# Reading a nucleotidase surface, one side chain at a time

A histidine, flanked by a proline and an asparagine, lies on a strand near the C-terminus of a Cbunavirus nucleotidase. That strand and the nearby helices form the site for a 67-residue minibinder. Nothing here is measured in a laboratory: the structures are computed, and each outcome reflects a model's assessment of the interface.

The target, possibly one domain of the full protein: MRKLALFDLDNTLNTTCYRKKLVPHHDIRNSAEWLPWHEAFHSEPLNLPLIKTAAAYKDAGFEIAIVSNRDNSLIEETRVKLANAGWPMDCRYHLSSIDDHRHPSQWKLETIQNLLDYAEPIEVHVFDDDKSVLMKLGERFRFNRNVQFIPHNIQFE

The starting binder: MEKFKQREKVIDVSPSDLLRFLRKLAIFYIYDDDSAIKSFKDGDNLKLVITAPSKRMDKLEKALKEE

The binder's first helix runs across the site, with P15 against target P49, K52 and T53, L19 against Y57 and F62, and L22 against the histidine, H152. Its second strand forms backbone hydrogen bonds with target N153 and Q155. Each step tests one binder mutation against the working design, the best so far.

## 1. Y31L

The predicted outcome of Y31L is a loss of binding. The tyrosine, in a binder loop, rests against target P151, whereas the leucine finds no steady partner. Binder K41 also loses touch with target N47. In this setting the smaller side chain seems to give up a contact without replacing it, so the starting design stays.

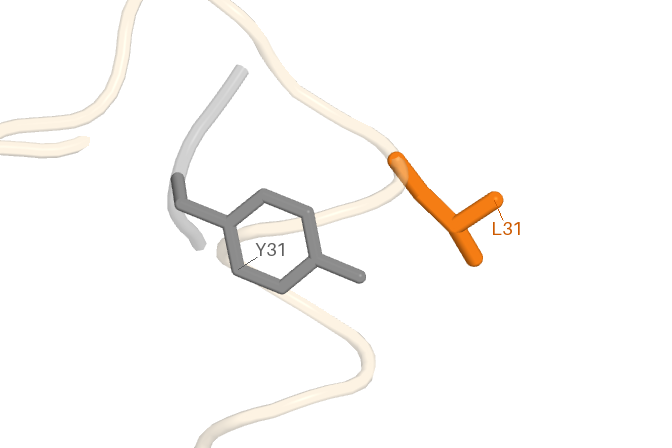
Y31L, with the old binder laid onto the new pose, the old side chain gray and the new one orange; target residues, blue in close-ups, are too distant to be drawn here. These views use one predicted model apiece and draw its polar contacts as dashes; the discussion ignores those that don't recur across predictions.

## 2. L22Y

With L22Y in place, the binder is predicted to underperform the working design. Both side chains reach from the first helix to target I150 and H152. Since the partners are unchanged, the difficulty may be shape: a broad, rigid ring could fit less well between them. Leucine remains.

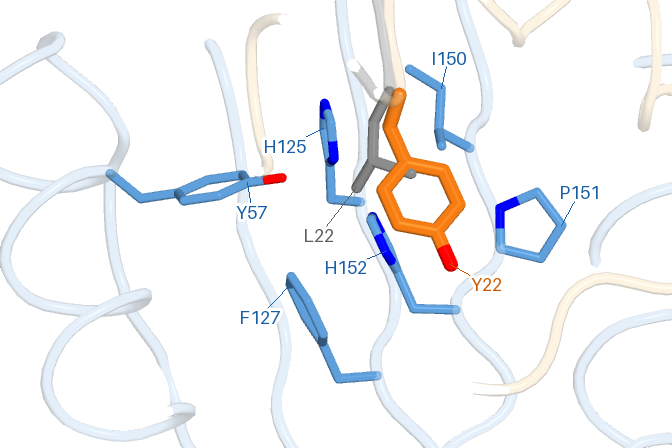
L22Y with target Y57, H125, F127, I150, P151 and H152.

## 3. P15H

The P15H mutation severely compromises predicted affinity. Proline, in the first helix, nestles against target P49, K52 and T53; with histidine, the model cannot place the binder reliably. A compact, nonpolar ring probably suits this close approach better than a larger, polar one, and proline is kept.

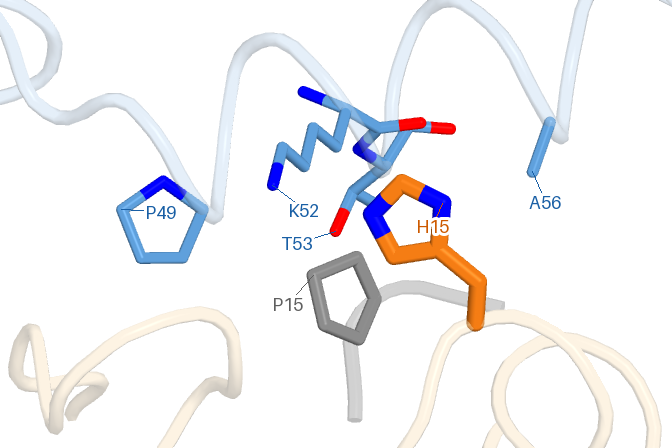
P15H with target P49, K52, T53 and A56.

## 4. N45V

If we introduce N45V, we see much looser predicted binding. The asparagine, on the binder's third strand, only grazes target P49, yet the valine variant has no dependable docking arrangement. So faint a contact does not explain the loss, and the mutation is dropped.

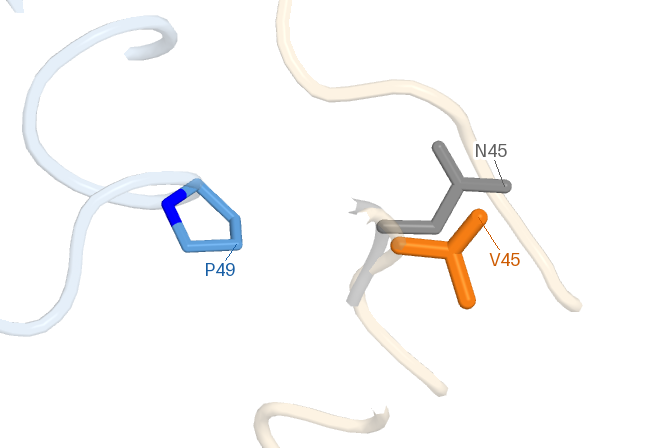
N45V with target P49.

## 5. D44K

D44K seems to diminish modelled affinity sharply. This loop aspartate also just brushes target P49, and reversing its charge leaves the binder's placement uncertain. An effect on the loop's shape or local electrostatics is possible, though the contacts establish neither. Aspartate stays.

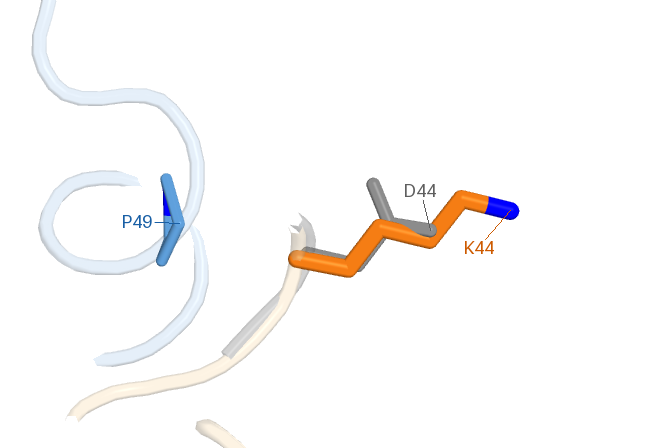
D44K with target P49.

## 6. F40M

F40M leaves predicted affinity below that of the working design. The phenylalanine on the second strand lies against target Q155, which methionine scarcely reaches. Weaker contact with that glutamine is a plausible cause, and the starting sequence still stands.

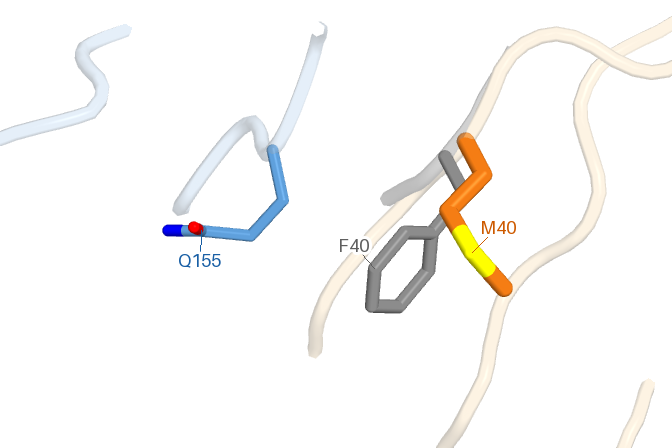
F40M with target Q155.

## 7. L22M

The outcome of L22M is a large predicted gain in binding. Methionine keeps leucine's partners, target I150 and H152, while binder L18 gains contact with H152 and binder I30 with target P151. An unbranched, flexible chain may let the helix settle in a way that neither leucine nor tyrosine allows. L22M enters the working design.

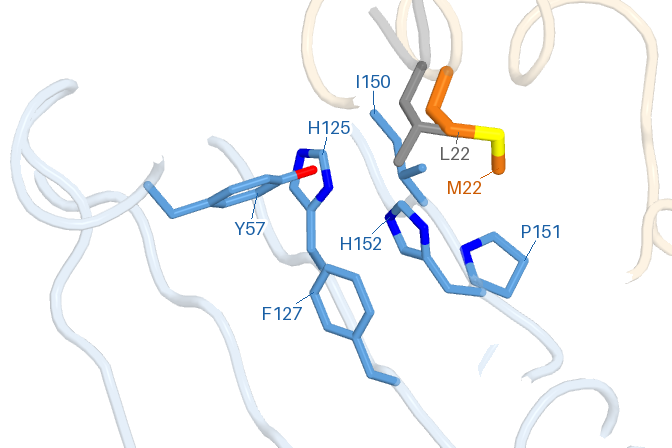
L22M with target Y57, H125, F127, I150, P151 and H152.

## 8. F40K

With F40K in place, the binder appears to match the working design in predicted affinity. The phenylalanine now touches target Q155 and E157; lysine retains only Q155. An aromatic ring therefore seems dispensable if the Q155 contact survives, although methionine was tested in a different background. With no clear gain, F40 stays.

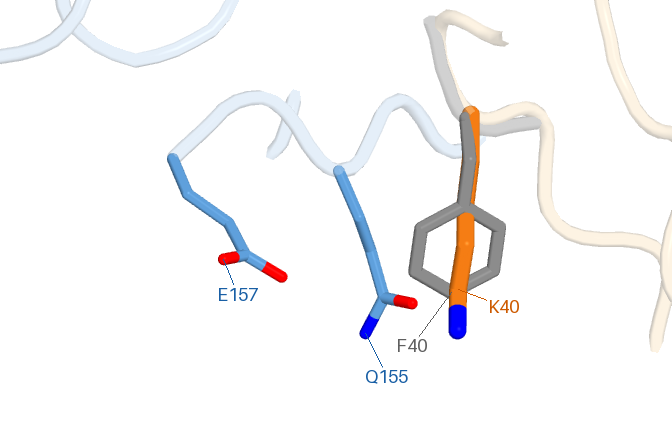
F40K with target Q155 and E157.

## 9. I37N

The I37N mutation compromises predicted affinity. In the working design this second-strand isoleucine makes only glancing contact with target N153. Asparagine adds hydrogen bonds to the backbone of target P151 and N153, but such bonds must repay the cost of displacing water and need not bring a net gain. Isoleucine is retained.

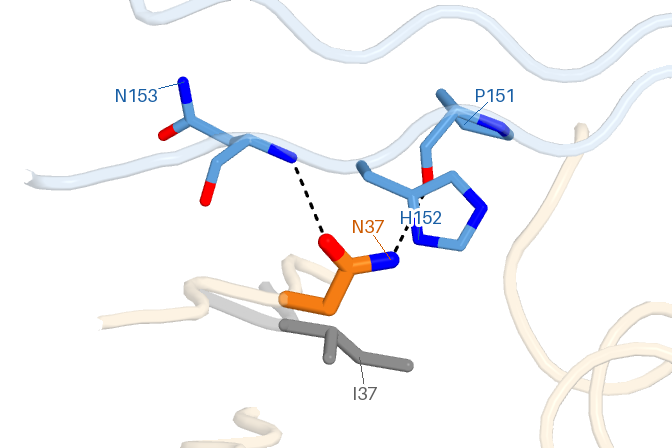
I37N with target P151, H152 and N153.

## 10. I37T

Introducing I37T gives looser binding in the model. Threonine keeps isoleucine's branching and its faint contact with target N153, but is smaller and polar. The contacts do not account for the decline; isoleucine may instead support the binder's own structure. The working design is unchanged.

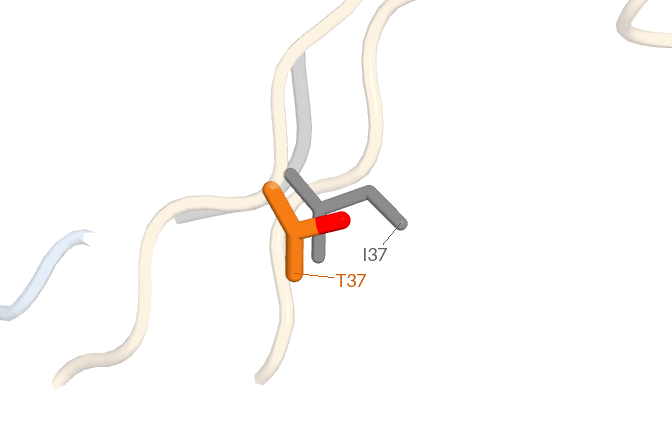
I37T, with no target residue close enough to be drawn.

## 11. Y31L

Y31L, now made alongside M22, seems to enhance predicted affinity. The tyrosine touches target F149 and P151; leucine keeps P151 and, in place of F149, reaches the helical residues K131, L134 and M135. Their nonpolar surfaces, including the lysine's hydrocarbon stem, suit an aliphatic side chain. Binder Y29 replaces I30 against P151, and binder D32 gains a backbone hydrogen bond to K131.

The same mutation loses ground in step 1, so M22 apparently positions the loop to make use of leucine. The working design now carries both mutations.

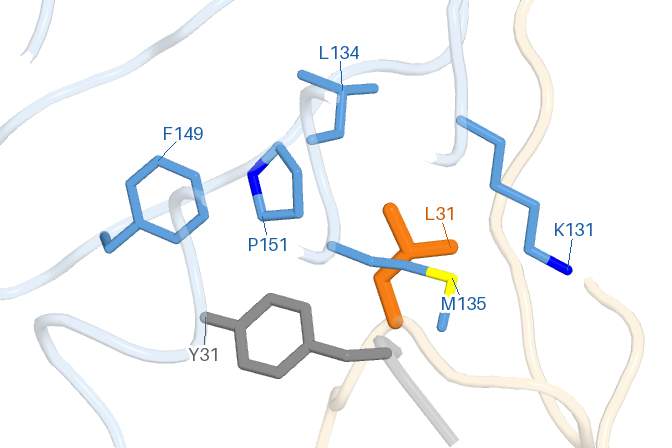
Y31L with target K131, L134, M135, F149 and P151.

## 12. K41P

With K41P, predicted affinity holds at about the level of the working design. Proline preserves this second-strand lysine's contacts with target P49 and F156 and adds N47. Binder F40 gains target F156 and E157, and binder K47 forms a salt bridge with E157. These additions bring no clear benefit, but the lysine's charge looks unnecessary. K41 stays.

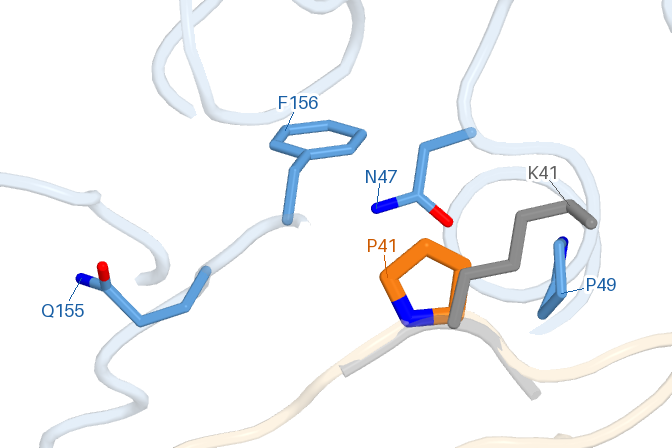
K41P with target N47, P49, Q155 and F156.

## 13. D32T

The outcome of D32T is a predicted loss of binding. The loop's backbone hydrogen bond to target K131 persists, so the contacts offer no explanation. Aspartate's charge near that lysine, or its influence on the loop's shape, may matter. It is kept.

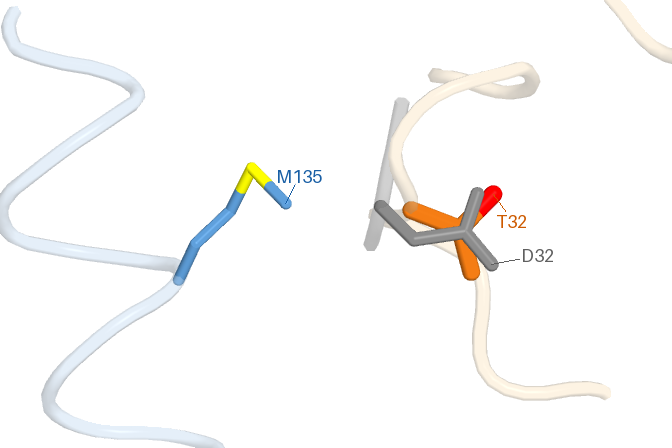
D32T with target M135.

## 14. S39I

With S39I in place, the binder is expected to fall far short of the working design. The serine's backbone pairs with target N153 and Q155; isoleucine instead meets target P49, and the binder shifts. Binder L18 gains target T53 and M22 gains Y57 and F127, but P15 loses P49, K52 and T53. The added bulk probably pries the strands out of alignment, so serine remains.

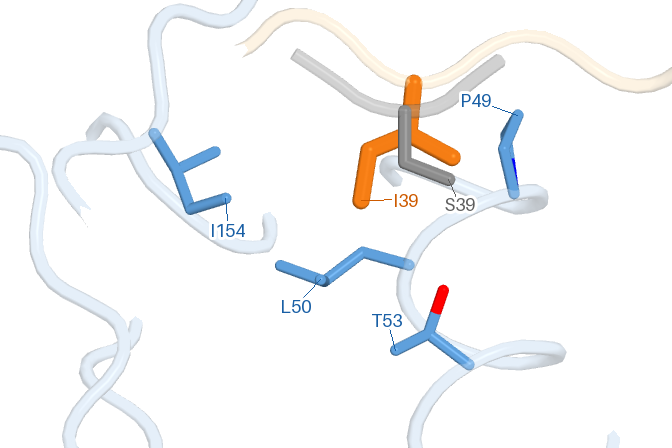
S39I, with the old binder laid onto the new pose, and target P49, L50, T53 and I154.

## 15. I37V

The I37V mutation greatly weakens predicted affinity. Valine skims target N153 just as isoleucine does, leaving the size of the effect unexplained. Because this nonpolar replacement fares poorly too, polarity alone cannot account for the results at this position. Isoleucine stays.

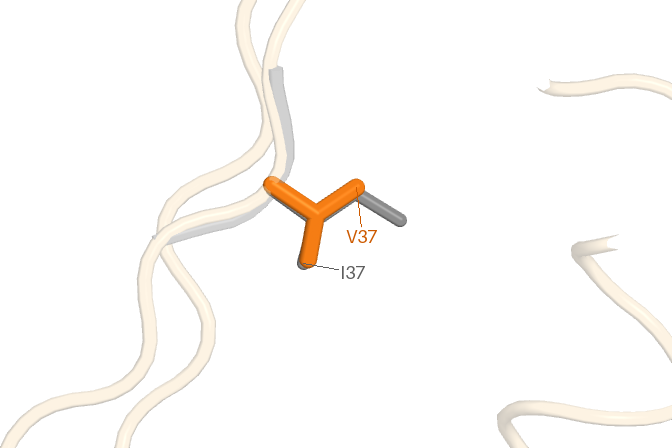
I37V, with no target residue near enough to be shown.

## 16. A26N

If we introduce A26N, the model indicates much looser binding. Both residues contact target I150 from the first helix. Asparagine presses a larger, polar group against that hydrocarbon and is less favorable in helices, either of which could explain the loss. Alanine is kept.

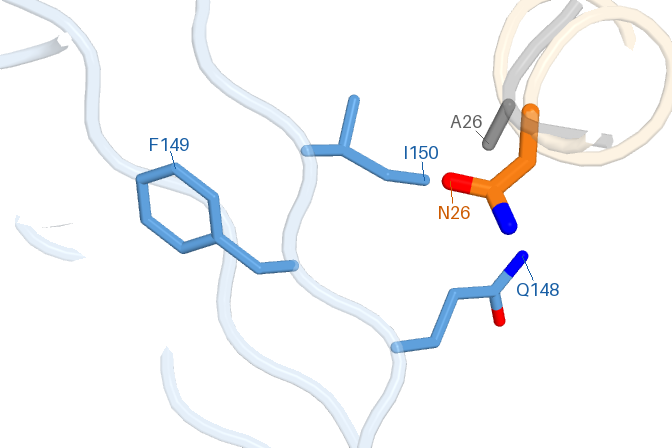
A26N with target Q148, F149 and I150.

## What the target asks of a binder

The best design carries L22M and Y31L. It is predicted to bind far better than the start, with a confidently modelled interface.

Its sequence: MEKFKQREKVIDVSPSDLLRFMRKLAIFYILDDDSAIKSFKDGDNLKLVITAPSKRMDKLEKALKEE

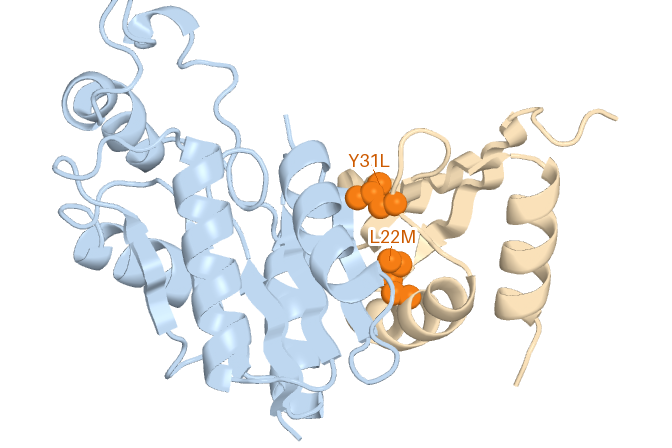
The final complex, with the target pale blue, the binder pale orange and the side chains that differ from the start as orange spheres.

The predictions favor a binder helix with closely fitted nonpolar side chains: compact P15 against target P49, K52 and T53, flexible M22 against I150 and H152, and small A26 against I150. Binder L18, L19 and R23, none tested by mutation, complete this face, the leucines meeting aromatic target residues and the arginine pairing with target E123.

In the binder's loop, leucine is favored at 31 against target K131, L134, M135 and P151, but only with M22 present, and aspartate is preferred to threonine at 32. Along the second strand, small S39 suits backbone pairing with target N153 and Q155, while positions 40 and 41 tolerate some replacements that preserve contact with target Q155, P49 and F156.

The predictions argue against bulkier side chains at binder positions 15, 26 and 39, and against tyrosine at 22. They also favor keeping I37, D44 and N45, where every replacement tried lowers modelled affinity even though the original side chains hardly meet the target.